Biochemist: The target is a BPTI/Kunitz inhibitor domain-containing protein from Pristionchus, possibly just one domain of it, and the binder is a 67-residue minibinder.

Target: MLPSLCFLFLLACSVHAGEECGSKKIMYFFDNSRMTCFPIETVQCSPEAKERFTTQRDCQARSIPMDYNTCAANSPAVKRPNGESHCFREGMPLDNESNRCPAGSVCNVGMNVGMCCDKKIQDEYYEEAKATCSDGKKSITSTENEFNQPLVGKKCSHNFCPSGSACKEGKYLAWCCK

Starting binder: MTKEELLKKLKEKIDKKLSEKYDEEVKEYVYKSFDNFKELIKDLSEEEARQAIMNFYRDFLLYLKSQ

In silico complex, binder last:
């Protein structure tokens, strides 16, 4: 007579509980000031590990409100004199002069409505998000990003770059070059 | 990753999500929004388009949750 599937599941649960303490793995932490989940080297079974996530997706799902709309680096939205900051891309059906972003800002668009954001911050942040490397080196692609974007972190001191790559740090982001 | 590659991936994720149980009105709204969005990003730089695509997917998921 075959043993029950419950017996096999109990054995599998024991195996899954066997993560090696003291080892170092890349986990994700939520940075409230940036409203972003960043990679960071984490010692397993440490107090820090209990507050971090194994995947970027899980961190985002658990930490970022579903209705949250952001400008680059979680910078404040730029308000028009009427106090509104919502916008539409120029030329879209709902676009008109009354809902255009103030001078020095741009419409950070989404599915239907955008948010007015400081142009300098947007430009600086997204220049870094390109993860550009020098001397013929290439950036590392994130294995956790659903859209195959470059692996980016907050700071090089978080030690998130893979072995054999060098970390570069900008004003807003850090990235890996190999 | 080019704008075209990201748009294709976005479309694939939208199709997969909408294959779940949603009213025809919800599907029509999303696909109309996506078609308009493709026009909207046509003249954006690759970097601006990347951000817009990520924002679209986030807003899409929020819209579905509200349904």
């Amino acid at each position: 007579m075959l043993p029950s599937l419950c017996f096999l599941f109990l054995l599998a649960c024991s195996v899954h509980a066997g993560e090696e303490c003291g080892s170092k793995k890349i986990m994700y932490f939520f940075d409230n000031s940036r409203m972003t989940c960043f990679p960071i080297e984490t010692v397993q079974c440490s107090p820090e590990a209990k507050e971090r996530f194994t995947t970027q997706r899980d961190c985002q799902a658990r930490s970022i409100p579903m209705d949250y709309n952001t400008c680059a680096a979680n910078s404040p939205a730029v308000k028009r004199p009427n106090g509104e900051s919502h916008c539409f891309r120029e030329g879209m059906p709902l676009d008109n002069e009354s809902n255009r972003c103030p001078a020095g800002s741009v419409c950070n668009v989404g599915m239907n409505v955008g948010m007015c954001c400081d142009k300098k911050i947007q430009d600086e942040y997204y220049e870094e998000a390109k993860a550009t490397c020098s001397d013929g080196k290439k950036s590392i692609t994130s294995t956790e990003n659903e859209f195959n974007q470059p692996l980016v972190g907050k700071k090089c001191s978080h030690n998130f770059c893979p072995s054999g790559s060098a970390c570069k740090e900008g004003k807003y982001l850090a990235w890996c070059c190999k | 990753m080019t704008k075209e590659e990201l748009l294709k991936k976005l479309k694939e994720k939208i199709d997969k999500k909408l294959s779940e149980k949603y009213d025809e009105e919800v599907k029509e709204y999303v696909y109309k929004s996506f078609d308009n969005f493709k026009e909207l990003i046509k003249d954006l730089s690759e970097e601006e388009a990347r951000q817009a695509i990520m924002n679209f997917y986030r807003d899409f998921l929020l819209y579905l949750k509200s349904q």

Where do they meet?

Structural biologist: The binder's first helix lies against target loop residues E146 and F147, and its second against target M111 and N112. The third reaches both patches, along with target N108, V109, Y126 and K130. All structures and outcomes here are computed predictions, not measurements.

Biochemist: How does L44M compare with the starting design?

Structural biologist: It probably matches it. In a binder loop, leucine rests against target R89, whereas methionine only grazes target V109. Neither contact seems decisive, and the starting design remains the current lead.

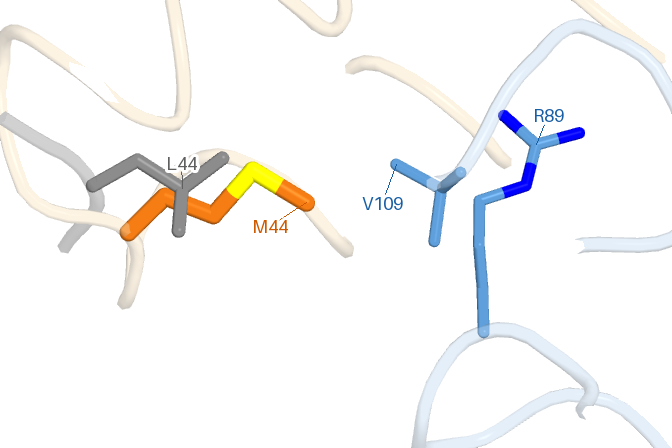
Binder L44M is shown near target R89 and V109, with the old side chain gray, the new one orange and target residues blue. Here and below, any dashes link polar atoms that lie close in one sampled model; the discussion ignores those that don't recur across predictions.

Biochemist: What's the effect of E48Y on binding?

Structural biologist: Positive, as predicted. The glutamate on helix 3 has no stable partner, but tyrosine lies against target V106, Q122 and Y126 and hydrogen-bonds to target D123. Its ring plausibly covers unused surface while its hydroxyl suits an acid that glutamate would repel. This mutant becomes the current lead.

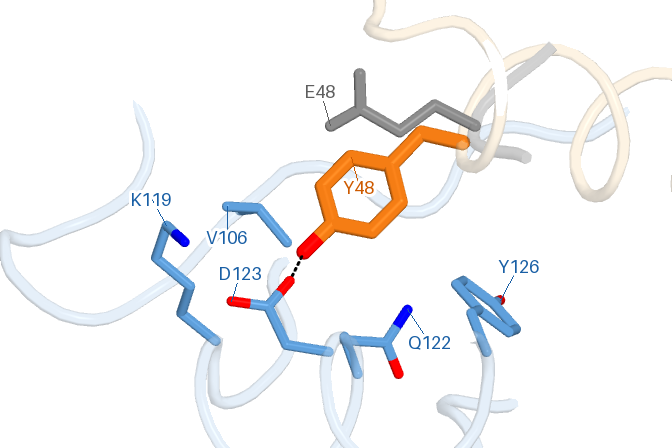
Binder E48Y is shown with target V106, Q122, D123 and Y126.

Biochemist: Give a verdict on S33A, N36D, F37L and M54L together: tighter, looser or the same?

Structural biologist: The same, by prediction, so none is kept. On helix 2, A33 loses serine's hydrogen bond to target N112, D36 brushes target M92, and L37 gives up a marginal contact with target G110. On helix 3, L54 meets target F147 and Q149 just as methionine does. The changes may be individually mild or may offset one another.

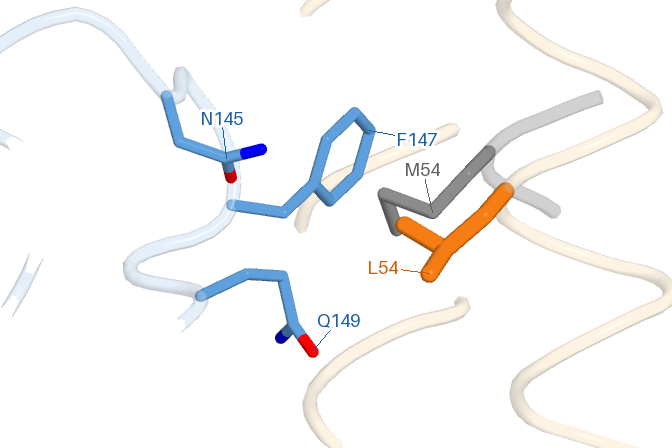
Binder M54L is shown with target F147 and Q149.

Biochemist: Is binding impaired by F56T?

Structural biologist: Yes, it's predicted to be impaired. The helix 3 phenylalanine sits against target M111, and the mutant has no reliable placement. Threonine is smaller, more polar and less suited to a helix, so it may weaken both that hydrophobic contact and the binder's fold.

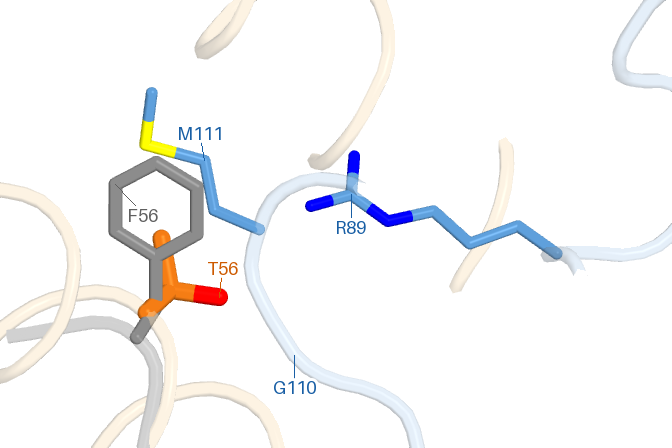
Binder F56T is shown with target G110 and M111.

Biochemist: Evaluate K13Y: better binder, worse binder or equivalent?

Structural biologist: Equivalent, as modelled, and it isn't adopted. The helix 1 lysine lies along target E146 and F147, forming a salt bridge with the former. Tyrosine keeps only the packing against E146, and binder Y48 loses touch with target Y126. The contacts don't explain why these losses cost so little.

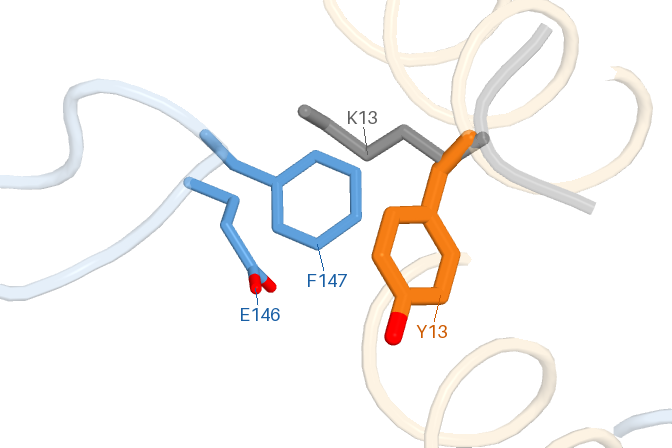
Binder K13Y is shown with target E146 and F147.

Biochemist: After K13L, Y29W, L40F and F60H, how well does it bind?

Structural biologist: Probably far less well than before. In the current lead, K13 pairs with target E146, Y29 touches target M111 and hydrogen-bonds to N112, L40 meets target V109, and F60 skims target M111. The mutant cannot be placed with confidence. Lost polar bonds or crowding by larger rings could contribute, but no single substitution can be blamed.

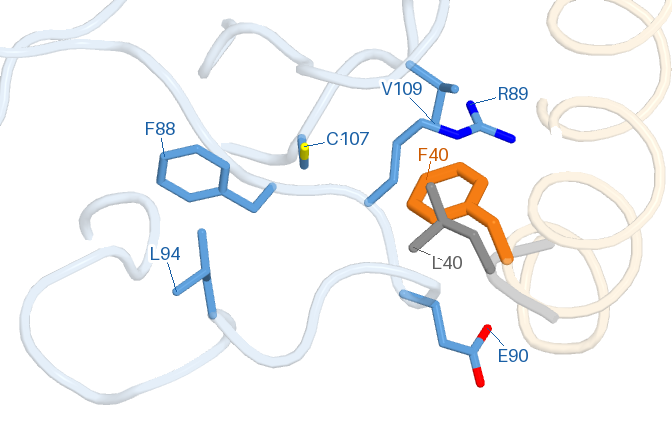
Binder L40F is shown with target F88, R89, L94 and V109.

Biochemist: How does L40D compare with the current lead?

Structural biologist: It probably matches it, so leucine stays. This helix 2 position exchanges a hydrophobic contact with target V109 for packing and a salt bridge with target R89. With both nonpolar and charged partners within reach, one interaction may compensate for the other.

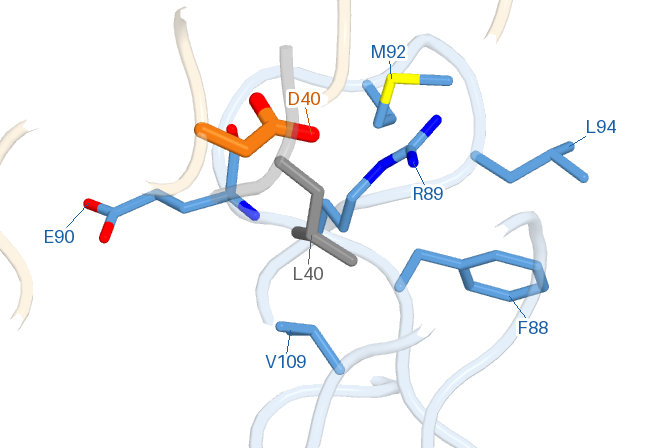
Binder L40D is shown with target R89 and V109.

Biochemist: Briefly, what's the effect of D59Y?

Structural biologist: Strongly negative, in the prediction. The helix 3 aspartate nestles against target M111 and hydrogen-bonds to its backbone. With tyrosine, no dependable arrangement emerges. A backbone partner demands close, precise geometry, which a short carboxylate probably provides much better than a bulky ring.

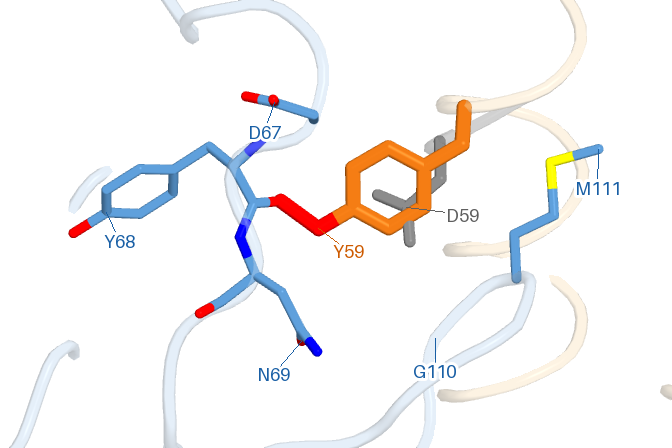
Binder D59Y is shown with target N69, G110 and M111.

Biochemist: Tighter, looser or the same with Y29T, E47V, M54A and L62W?

Structural biologist: Looser, as computed. All four original residues touch the target: Y29 at M111 and N112, E47 at K130, M54 at F147 and Q149, and L62 at M66. Shortening binder residues 29 and 54 could remove useful packing, but the mutant's position is uncertain and the effects can't be separated.

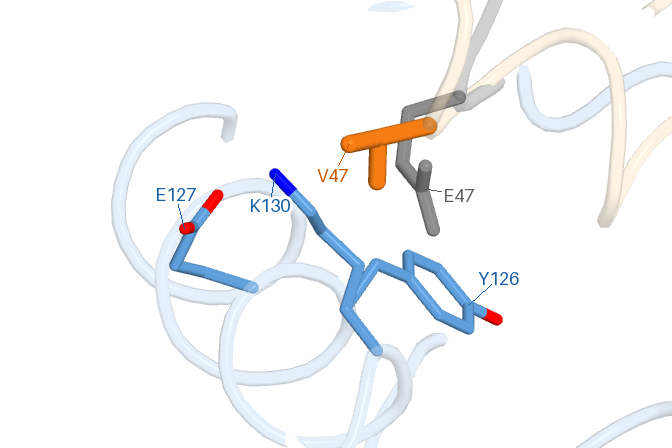
Binder E47V is shown with target Y126, E127 and K130.

Biochemist: Does E47D impair binding?

Structural biologist: No, predicted binding is preserved. Glutamate on helix 3 leans on target K130. Aspartate keeps that contact and forms a salt bridge, but also sits near the negative charge of target E127. Attraction and repulsion may cancel, and the current lead is unchanged.

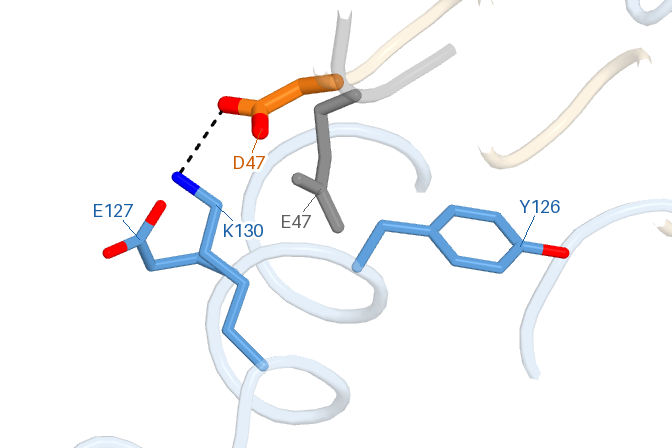
Binder E47D is shown with target E127 and K130.

Biochemist: Evaluate K17E, L40A, L44M and E47D together: better, worse or equivalent?

Structural biologist: A far better binder, by prediction. On helix 1, K17 has no regular partner, whereas E17 forms a salt bridge with target R57. Binder residue 40 switches from target V109 to F88, M44 settles against V109 where L44 only grazes it, and D47 pairs with target K130. Binder F37, L61 and K65 gain contacts with target V109, R57 and A61 respectively, although binder Y48 leaves target Y126.

L44M and E47D each look neutral alone, which points to K17E, L40A or cooperation within the set. Perhaps the charge reversal anchors one edge while alanine lets helix 2 sit closer. All four enter the current lead.

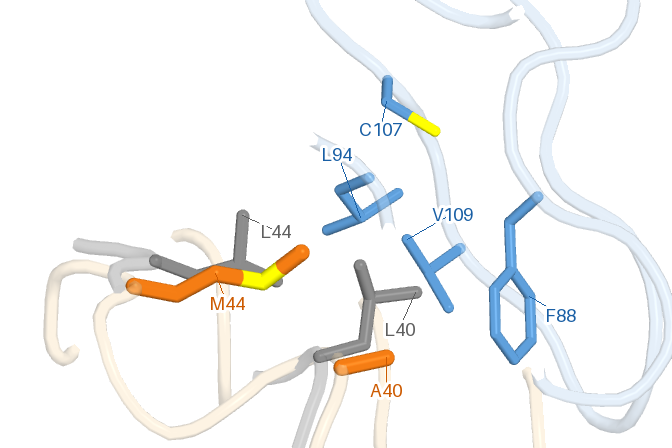
Binder L40A and L44M are shown with target F88, L94 and V109.

Biochemist: How well does it bind after K13W, E17N, Y48N and Q51I?

Structural biologist: Probably much less well. W13 touches target R57 and E146 but cannot form lysine's salt bridge, and N17 loses the bridge to target R57. N48 gives up tyrosine's contacts with target V106 and D123, while I51 still meets target Y126. Binder F37, A40 and A52 also lose their packing on target V109 or F88, so the damage may be cumulative.

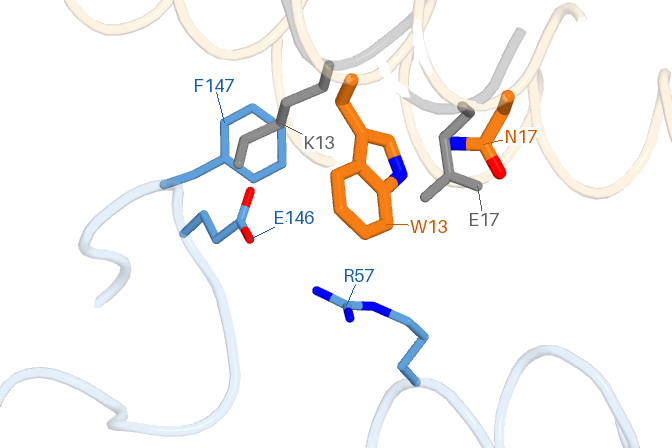
Binder K13W and E17N are shown with target R57, E146 and F147.

Biochemist: How does a mutant with E17S, D47G, R50L and N55M compare with the current lead?

Structural biologist: It probably underperforms it. S17 and G47 lose the salt bridges to target R57 and K130. L50 trades a repulsion from target K130 for contact with Q149. Binder N55 hydrogen-bonds to target N108 and the V109 backbone, whereas methionine only lies against that stretch. The binder shifts, and its new contacts apparently fail to replace the lost polar ones.

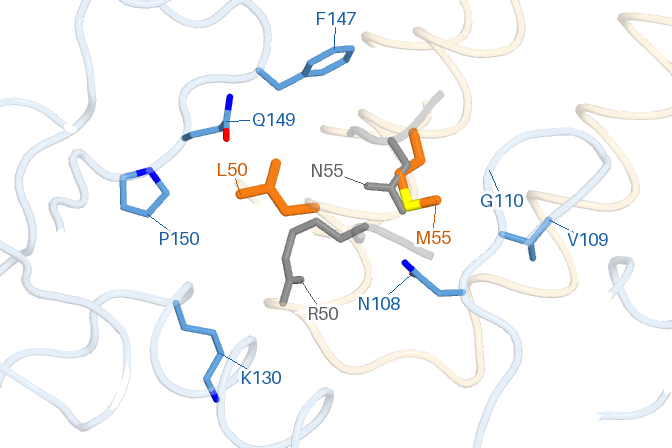
Binder N55M and R50L are shown with target N108, V109, K130 and Q149.

Biochemist: In short, what's the effect of K13E, Y29F, A40V and A52K?

Structural biologist: The computed effect is strongly negative. There is no trustworthy bound structure, so I can only reason from the old contacts. E13 would face target E146 with the same charge, and F29 lacks the hydroxyl for bonding to target N112. V40 and K52 add bulk where alanines fit against target F88 and V109.

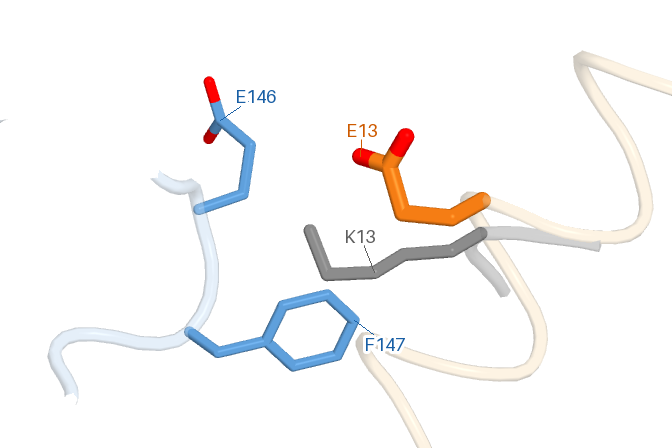
Binder K13E is shown with target E146 and F147.

Biochemist: Your verdict on K13N, A40W, Y48V and N55M?

Structural biologist: Much looser, as modelled. N13 holds target E146 by a hydrogen bond instead of a salt bridge, and W40 meets target R89 instead of F88. V48 loses target V106 and D123, and M55 loses the hydrogen bonds to target N108 and V109. Both mutants containing N55M shift on the target, hinting that asparagine helps position the binder, though neither isolates it.

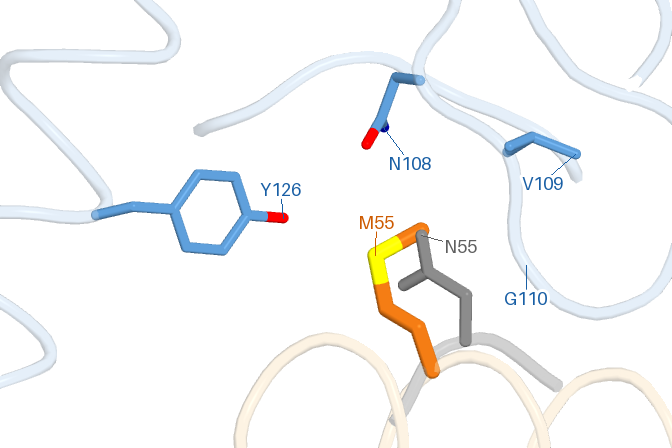
Binder N55M is shown with target N108, V109 and G110.

Biochemist: Is binding impaired by R50K?

Structural biologist: Not at all; it's predicted to be enhanced. The helix 3 arginine sits close to target K130, positive against positive. Lysine carries the same charge but avoids that approach and merely brushes target Q149. The gain probably reflects relief of repulsion, and this mutant becomes the current lead.

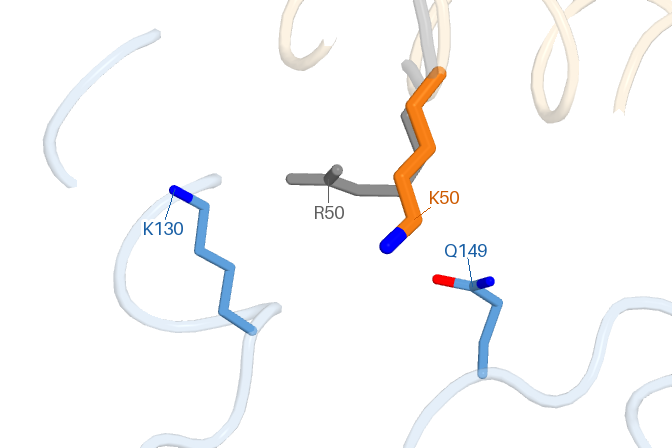
Binder R50K is shown with target K130 and Q149.

Biochemist: Better, worse or equivalent with S33N, Y57F, L62M and Y63K?

Structural biologist: A far worse binder is expected. N33 and F57 retain packing but lose hydrogen bonds to target N112 and E146 respectively. Binder residue 62 moves from target A61 and I64 to M66, while residue 63 stays marginal. Binder F37 slips from target V109 and G110 to R89, and binder A40 leaves target F88, suggesting that the set unseats helix 2.

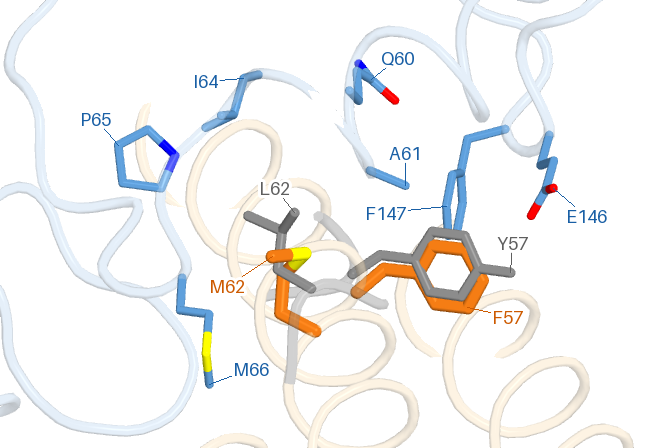
Binder L62M and Y57F are shown with target A61, I64, M66, E146 and F147.

Biochemist: Which design comes out best overall?

Structural biologist: The one carrying K17E, L40A, L44M, E47D, Y48 in place of E48, and R50K. It is predicted to bind far better than the start, with a confidently modelled interface.

Final binder: MTKEELLKKLKEKIDKELSEKYDEEVKEYVYKSFDNFKEAIKDMSEDYAKQAIMNFYRDFLLYLKSQ

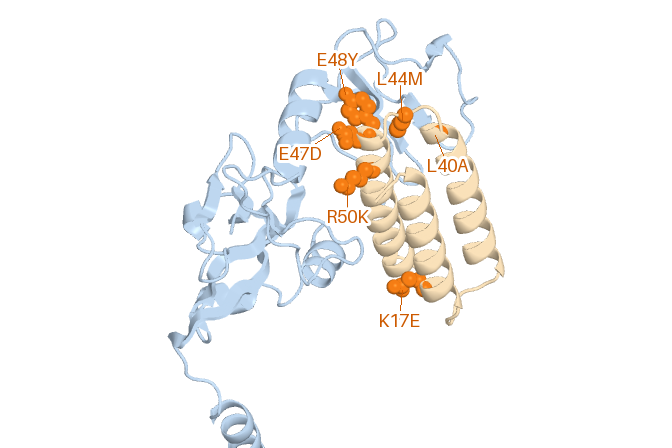
The final complex is shown with the target pale blue, the binder pale orange and side chains that differ from the start as orange spheres.

Biochemist: So what does this target want from a binder?

Structural biologist: The predictions favor hydrophobic packing combined with well-placed polar groups. Single substitutions support tyrosine at binder position 48, against target V106 and D123, and phenylalanine at 56 and aspartate at 59, both against target M111. They also favor lysine over arginine at 50, near target K130.

Combined substitutions suggest, less certainly, an acid at binder position 17 for target R57, alanines at 40 and 52 against target F88 and V109, and asparagine at 55 for target N108 and V109. They also hint at keeping hydroxyls at binder positions 29, 33 and 57 for target N112 and E146.

Binder positions 13, 40, 44 and 47 each tolerate the lone substitution tried there. The changes to avoid, on these predictions, are a small polar residue at 56, a bulky ring at 59, and sets that strip away several hydrogen bonds or salt bridges at once.